# A nanobody against a nucleotide modification associated domain-containing protein

Target sequence: MTDIETFETQYPELSAEFKLVQQEMYELFARKQMDYGLSNIALGGDLNNKEDKNFSLTGLSIRLTDKVSRLRNLIKSGKNYVPGEGQEDTFIDIANYGIIGILVGRNKWK

Starting nanobody (VHH): QVQLVESGGGLVQAGGSLRLSCAASGSDGIILIMGWYRQAPGKQRELVAAILLGDMIKYADSVKGRFTLSRDNAKNTVYLQMNSLKPEDTAVYYCNVFDGDDYWGQGTQVTVSS

Here is the predicted structure of the unmutated complex.
Amino acid sequence: MTDIETFETQYPELSAEFKLVQQEMYELFARKQMDYGLSNIALGGDLNNKEDKNFSLTGLSIRLTDKVSRLRNLIKSGKNYVPGEGQEDTFIDIANYGIIGILVGRNKWK
Amino acid sequence: QVQLVESGGGLVQAGGSLRLSCAASGSDGIILIMGWYRQAPGKQRELVAAILLGDMIKYADSVKGRFTLSRDNAKNTVYLQMNSLKPEDTAVYYCNVFDGDDYWGQGTQVTVSS
């Protein structure tokens, strides 16, 4: 058995829920992205050019830092986590920015 | 929620100048990502100039040396000084900021006649 098959056998519900969340994140990304286009992340750059790629990734890191800061403030306020509300949306955005960073690094944000 | 007010567009002859302004309201703090983008008819929206962290500025190659991006942190306002304008600069210019999410202005028309 592969390590993946072993994990899925030992944690079948966790494995299924993880994959479900991945699909939900993609659907939200796709709908949101139709409104924004590519330019605010790419910052007019040729992502094969190292300086342009680094500028794009810097913008992503700032977006991530801001999202994490907002999440910390929500937690400090003592509000309870409610699925489908602001805290969950913040986690989804953080995760999708991470995937976008991978796509930028691979020259696939085009 | 952030509200963006763009101004300063219009009609100008080639070689002329315009100054665009984008004022952001409804933010709880300093906005760290602000910029100008443009879209000509039938083209994709493209970067004109963006500022990160208040001091890291990038210009599109087509505008370097002619356009200057600046900001007033106290007003959360970004300015685009456009000099030596060319007919190729004709487009709708959009302000974009990031403050918890990306926000876009409604656009301001810049038309440069030959």

The site was largely helical. It offered a hydrophobic patch around target F55, T58, G59 and I62, a charged stretch comprising R63, D66, K67 and R70, and a flank formed by Y36 and the loop from S39 to L43. Numbering is sequential along each chain and follows no antibody scheme.

The structures and binding effects described here are all computed, and would need confirming by experiment. Each step made substitutions in the working design, the best nanobody up to that point, and was compared with it.

## 1. I57L and F98H

With I57L and F98H, predicted affinity fell sharply. I57 in CDR2 had only grazed target F55, whereas F98 in CDR3 had packed against target R63, D66, K67 and Y97. The variant could not be placed reliably. A smaller, more polar histidine may cover the aliphatic parts of those side chains less well.

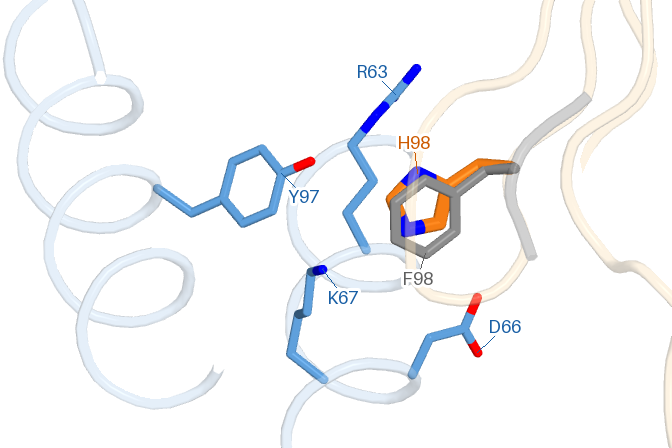
F98H beside target R63, D66, K67 and Y97, with the old side chain gray, the new one orange and target residues blue. Here and below, any dashes link polar atoms that lie close in one sampled model; the text counts only contacts that most of the models share.

## 2. G100I and D102E

These CDR3 substitutions, G100I and D102E, were expected to hurt badly. The G100 backbone had hydrogen-bonded to target D66 and K67. D102 had formed a salt bridge with target R63 and hydrogen bonds with Y36 and N40. No dependable pose emerged; isoleucine might crowd the close backbone approach, and glutamate might overreach.

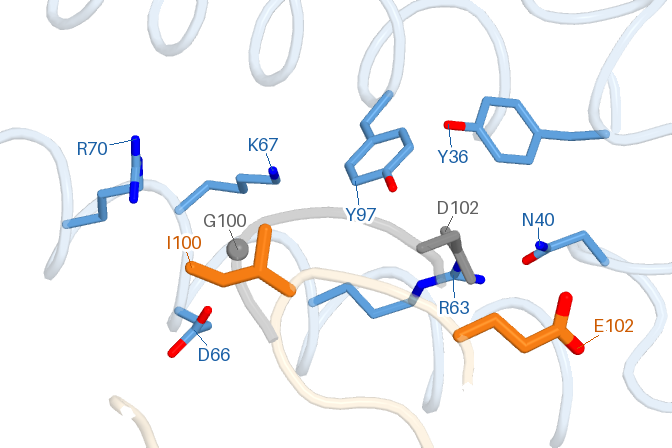
G100I and D102E with target Y36, N40, R63, D66 and K67.

## 3. N96G and D102G

Combining N96G with D102G gave what was expected to be a much weaker binder. N96, at the base of CDR3, had lightly brushed target N40 and R63, while D102G removed the carboxylate that paired with R63. The binding mode became uncertain, plausibly through both the lost charge and a floppier loop.

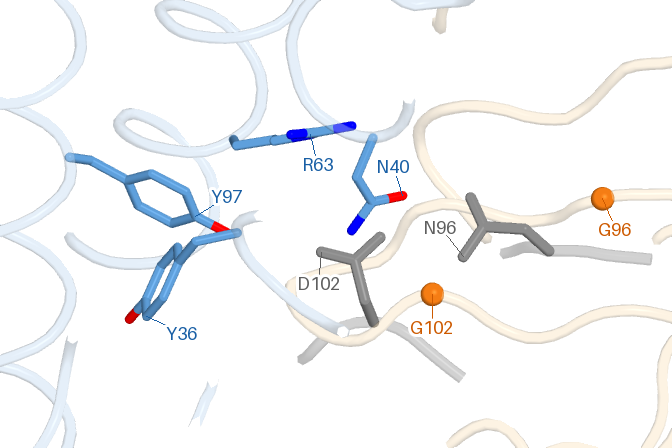
D102G and N96G with target Y36, N40, R63 and Y97.

## 4. L53V and D102E

Predicted affinity dropped steeply with L53V and D102E. L53 in CDR2 had rested on target I62, which a shorter valine might not reach, but the model was too uncertain to tell. D102E had now appeared in two poor variants, suggesting that length matters alongside charge there, although it was never tested alone.

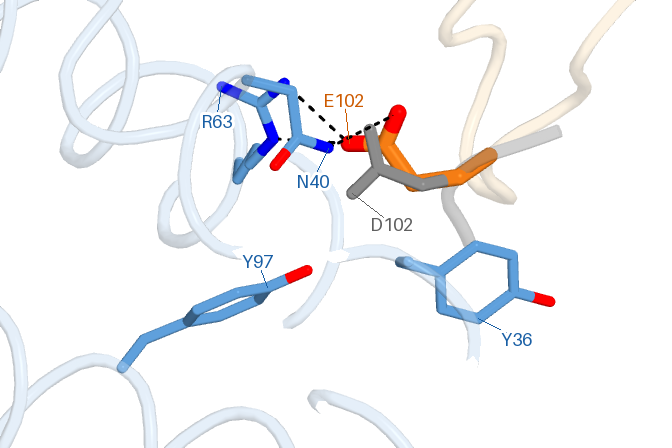
D102E with target Y36, N40, R63 and Y97.

## 5. I33N and D99Y

The variant carrying I33N and D99Y was expected to be a weaker binder. I33 in CDR1 had packed on target G59, I62 and R63, a surface probably ill suited to a polar amide. D99 in CDR3 had bridged to target R70 while sitting near the like charge of D66. Tyrosine removed both attraction and repulsion, and no clear pose showed the balance.

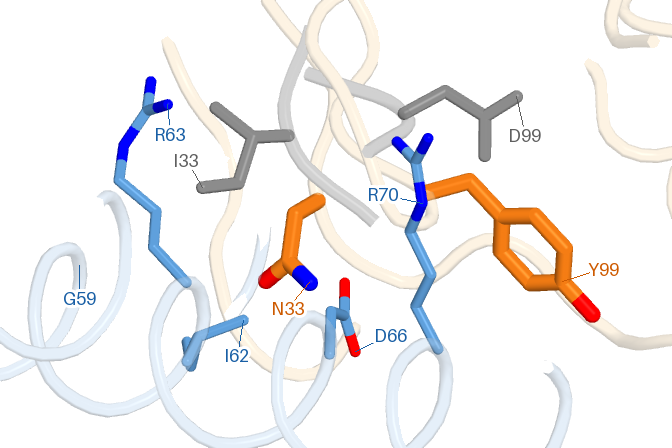
I33N and D99Y with target G59, I62, R63, D66 and R70.

## 6. I33V and A50N

Together, I33V and A50N were expected to hurt considerably. Valine shortened the side chain lying against target I62, and asparagine added polar bulk in CDR2 where A50 had just reached target L43 and F55. Either could have spoiled the hydrophobic fit, but the complex was too poorly defined to say.

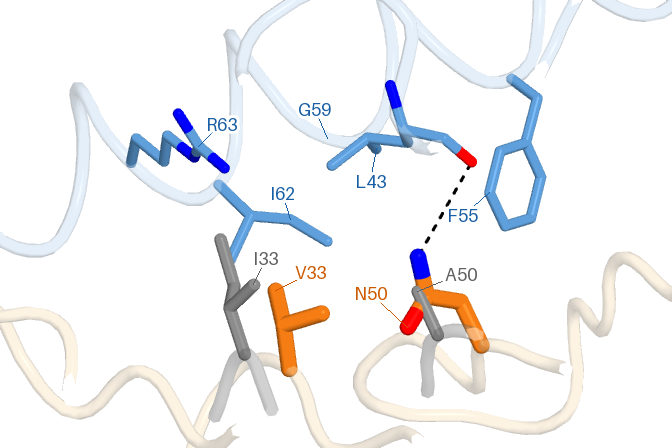
I33V and A50N with target L43, F55, G59, I62 and R63.

## 7. I33W and D101M

I33W with D101M brought a large fall in predicted affinity, and no trustworthy pose. D101 in CDR3 had made only glancing contact with target K32. I33 lay directly against the helix, so a lack of room for the indole seemed the likelier explanation.

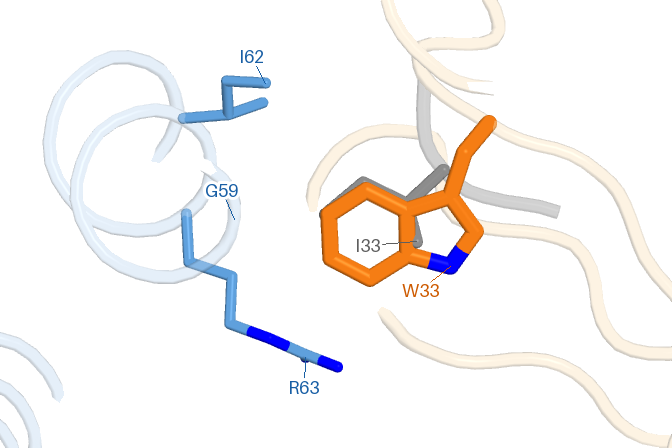
I33W with target G59, I62 and R63.

## 8. G100L and D102I

After G100L and D102I, the nanobody was expected to be a far weaker binder. Its placement was unresolved. Isoleucine could not reproduce the salt bridge from D102 to target R63, and leucine added bulk where the binder backbone had met target D66 and K67. This part of CDR3 appeared to depend on polar geometry.

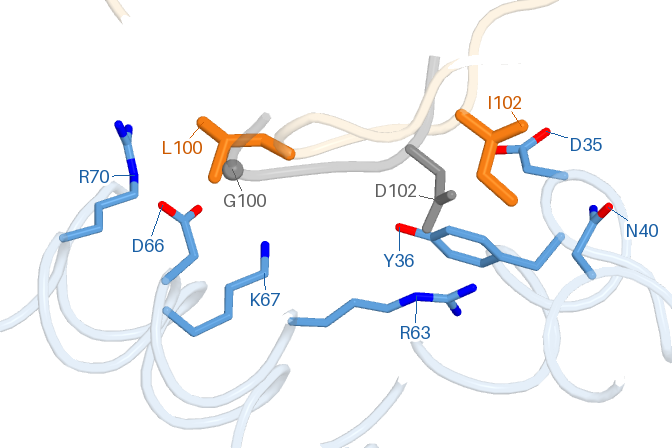
D102I and G100L with target Y36, N40, R63, D66 and K67.

## 9. L52V and D99E

Predicted affinity fell when L52V was paired with D99E. Binder L52, in CDR2, had spanned target F55, T58, G59 and I62, and valine probably covered less of that patch. Glutamate kept a negative charge at the position near target D66. Neither effect could be checked, since the pose was unreliable.

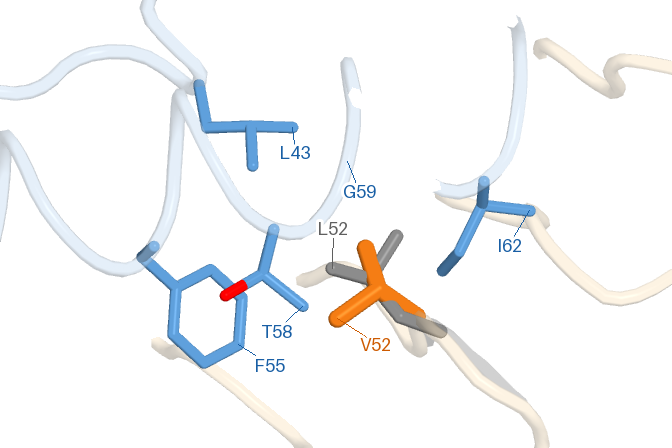
L52V with target L43, F55, T58, G59 and I62.

## 10. K58R and F98N

The pair K58R and F98N was expected to hurt severely, and left the docking uncertain. K58 in CDR2 had packed on target F55 and formed a salt bridge with target D52. Arginine preserved the charge in a broader group, while asparagine gave up the F98 ring that had lain across target R63, D66, K67 and Y97.

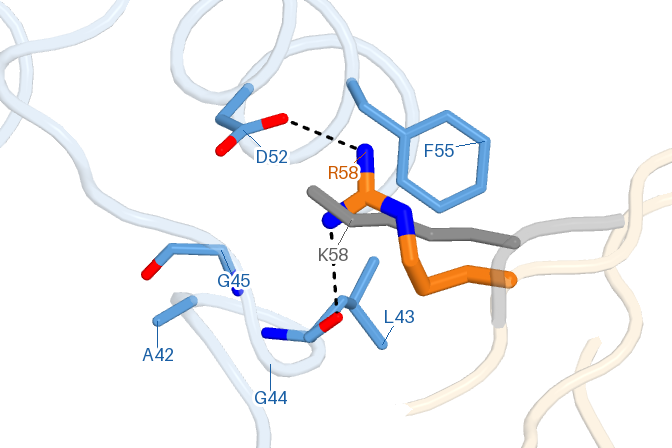
K58R with target L43, G44, D52 and F55.

## 11. K58M and D101W

With K58M and D101W, predicted affinity again fell a long way. Methionine could in principle have packed on target F55, but could not pair with target D52. Tryptophan added a large ring at the edge of the interface. With no credible pose, the lost salt bridge remained only a plausible cause.

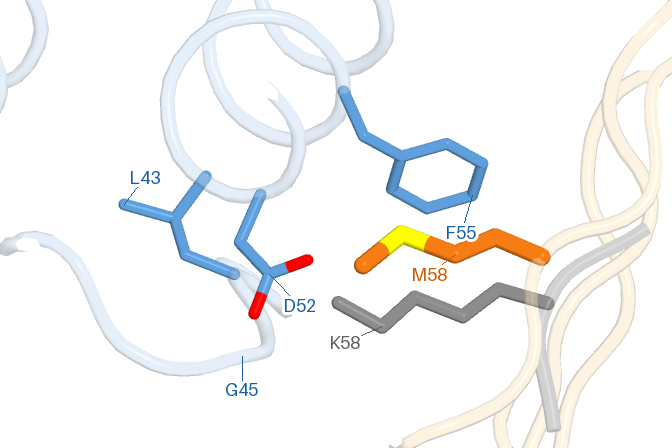
K58M with target L43, G45, D52 and F55.

## 12. I30E and D99V

The variant with I30E and D99V was expected to be a stronger binder, and became the working design. Position 30 in CDR1 made no consistent target contact before or after. V99 only skimmed target D66 and R70, giving up the old salt bridge but also the like-charge encounter.

Binder D28 took over the bridge to target R70, and binder L32 gained packing on D66, while F98 lost its packing on K67 and Y97. Relieving repulsion while keeping R70 paired could explain the gain, though I30E may also have contributed by shifting CDR1.

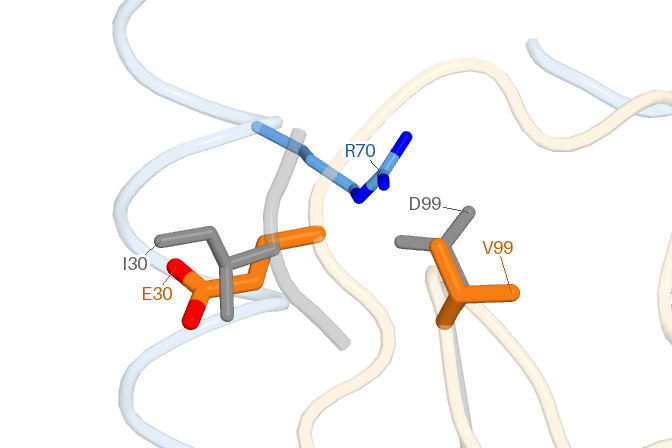
D99V and I30E with target R70.

## 13. K58Y and F98N

K58Y and F98N were expected to hurt greatly. In the working design, binder K58 hydrogen-bonded to the target L43 backbone as well as engaging D52 and F55, and binder F98 lay on target R63 and D66. The variant had no well-defined pose, consistent with losing both the lysine's charge and the phenylalanine's packing.

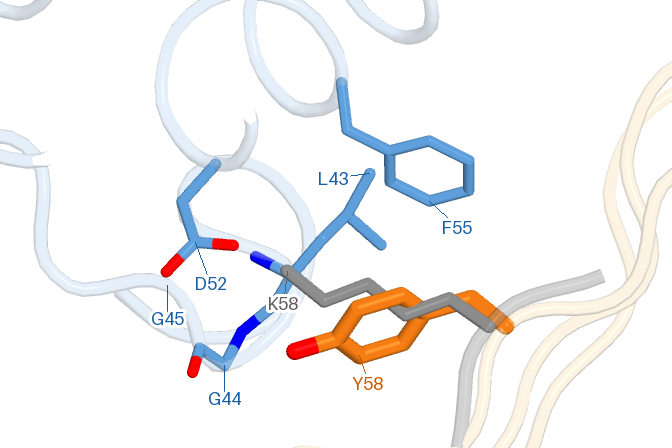
K58Y, with the variant laid onto the earlier design's pose, beside target L43, D52 and F55.

## 14. K58V and V99W

A steep loss of predicted affinity followed K58V and V99W. Valine had neither the reach nor the charge to pair with target D52, and tryptophan may have been too bulky beside target D66 and R70. The model offered no firm arrangement to distinguish these possibilities.

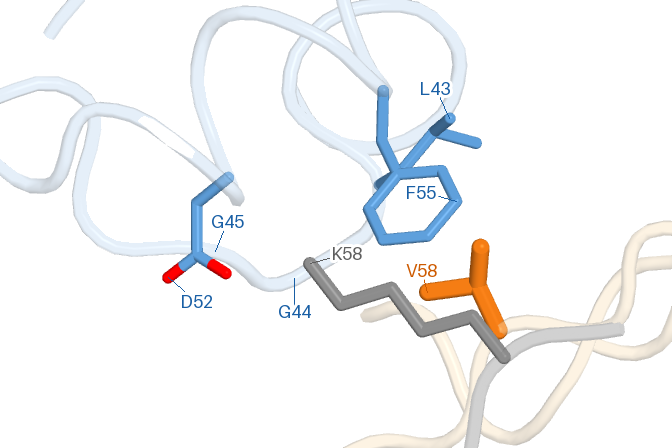
K58V with target L43, G44, D52 and F55.

## 15. L53I and D55G

Predicted affinity rose with L53I and D55G, and both CDR2 substitutions were carried forward. I53 packed on target I62 as leucine had, and binder position 55 stayed without a lasting contact. Binder M56 picked up packing on target F55, and K58 on L43. Meanwhile binder I33 lost target G59, and framework L47 lost L43 and G44.

These exchanges did not clearly explain the gain. Glycine may have let the loop settle differently, or isoleucine may have fitted better.

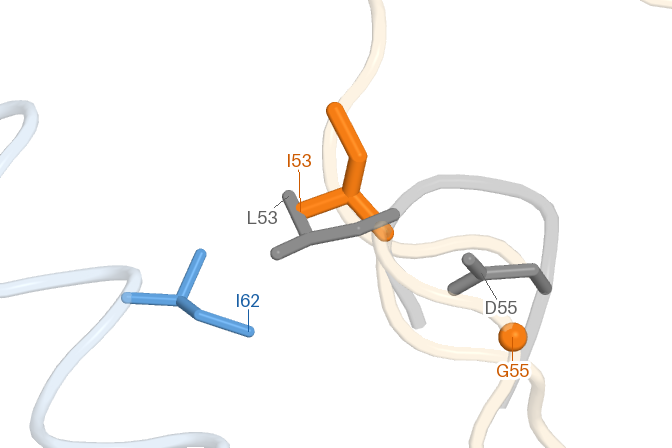
L53I and D55G with target I62.

## 16. I33R and D102Q

Introducing I33R and D102Q gave what was expected to be a much weaker binder, with no settled pose. I33 had packed on target I62 and R63, and D102 had kept its salt bridge to R63. The pair put a positive charge near that arginine while neutralizing its partner, a probably unfavorable combination.

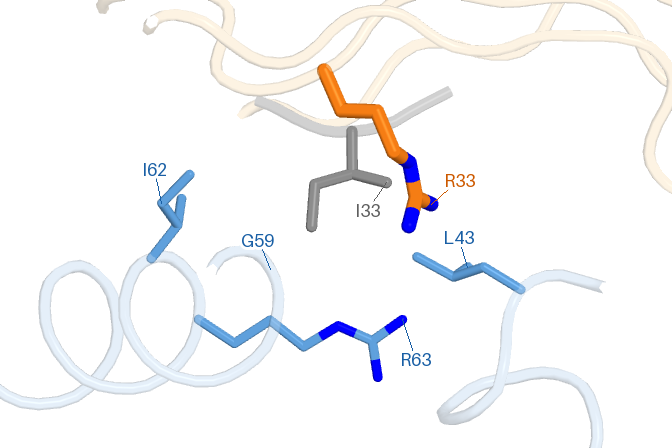
I33R with target L43, G59, I62 and R63.

## 17. L52R and I53M

L52R with I53M was expected to hurt markedly. Arginine brought a charge to the middle of the hydrophobic patch, between target F55 and I62, and methionine replaced the branched side chain on I62. Burying that charge would probably be costly, although no convincing pose was obtained.

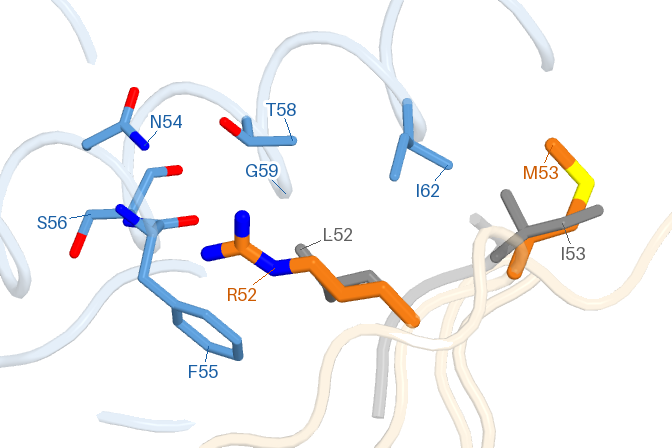
L52R and I53M, with the variant laid onto the earlier design's pose, beside target F55, T58, G59 and I62.

## 18. L32F and L52M

With L32F and L52M, predicted affinity fell sharply. Yet F32 in CDR1 still packed on target I62 and D66, and binder M52 still covered target F55, T58, G59 and I62. Packing on target L43 passed from binder K58 to L47, and binder D102 gained a hydrogen bond to target N40. The contacts did not account for the loss; the leucines may simply have fitted better.

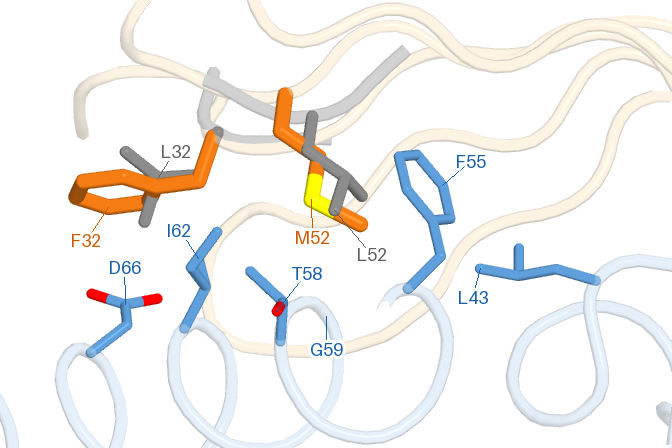
L52M and L32F with target F55, T58, G59, I62 and D66.

## 19. I33S and V99I

The nanobody bearing I33S and V99I was expected to be a weaker binder. S33 lost the packing on target I62 and scarcely reached R63, while I99 only brushed R70. Binder K58 gained packing on target D52, but the bridge from binder D28 to target R70 disappeared, as did the F98 packing and G100 hydrogen bond with target D66. Either substitution could have loosened the hold on this helix.

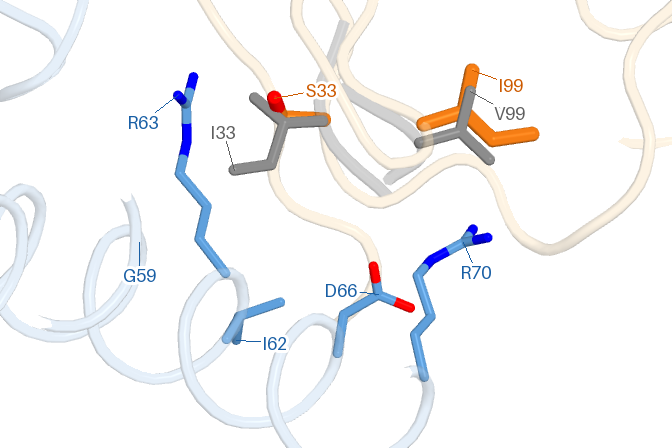
I33S and V99I with target G59, I62, R63, D66 and R70.

## What this target wants from a binder

The best design came from step 15: QVQLVESGGGLVQAGGSLRLSCAASGSDGEILIMGWYRQAPGKQRELVAAILIGGMIKYADSVKGRFTLSRDNAKNTVYLQMNSLKPEDTAVYYCNVFVGDDYWGQGTQVTVSS

It carried I30E, L53I, D55G and D99V, and was expected to be a much stronger binder than the starting nanobody. Its modelled interface was moderately confident.

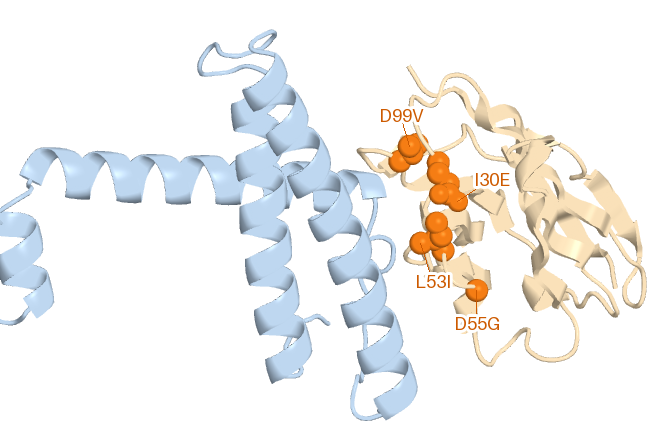
The whole final complex, target pale blue and binder pale orange, with side chains that differ from the start as orange spheres.

Because substitutions always came in pairs, the preferences at individual positions remain inferences. The predictions favor medium-sized aliphatic side chains over the target patch from F55 to I62: binder L32, I33, L52 and I53, supported by M56. Variants that shortened, enlarged or made polar the side chains at 33 or 52 all fared worse.

Around that core, the predictions favor complementary charges, with binder K58 against target D52, D102 against R63 and D28 against R70. CDR3 did best with aromatic F98 across target R63, D66 and K67, glycine at 100 for backbone hydrogen bonds, and a small neutral valine at 99. Framework Y37 and W104 held the flank at target Y36, S39 and N40. Binder D101 remained near the like charge of target D93, though neither variant replacing it helped.

The models argue against burying charge in the hydrophobic patch, adding bulk at 100, or placing an acid beside target D66 when another residue can pair with R70. They also discourage assuming that conservative replacements are safe, since even variants containing K58R, D102E or L52M lost much predicted affinity.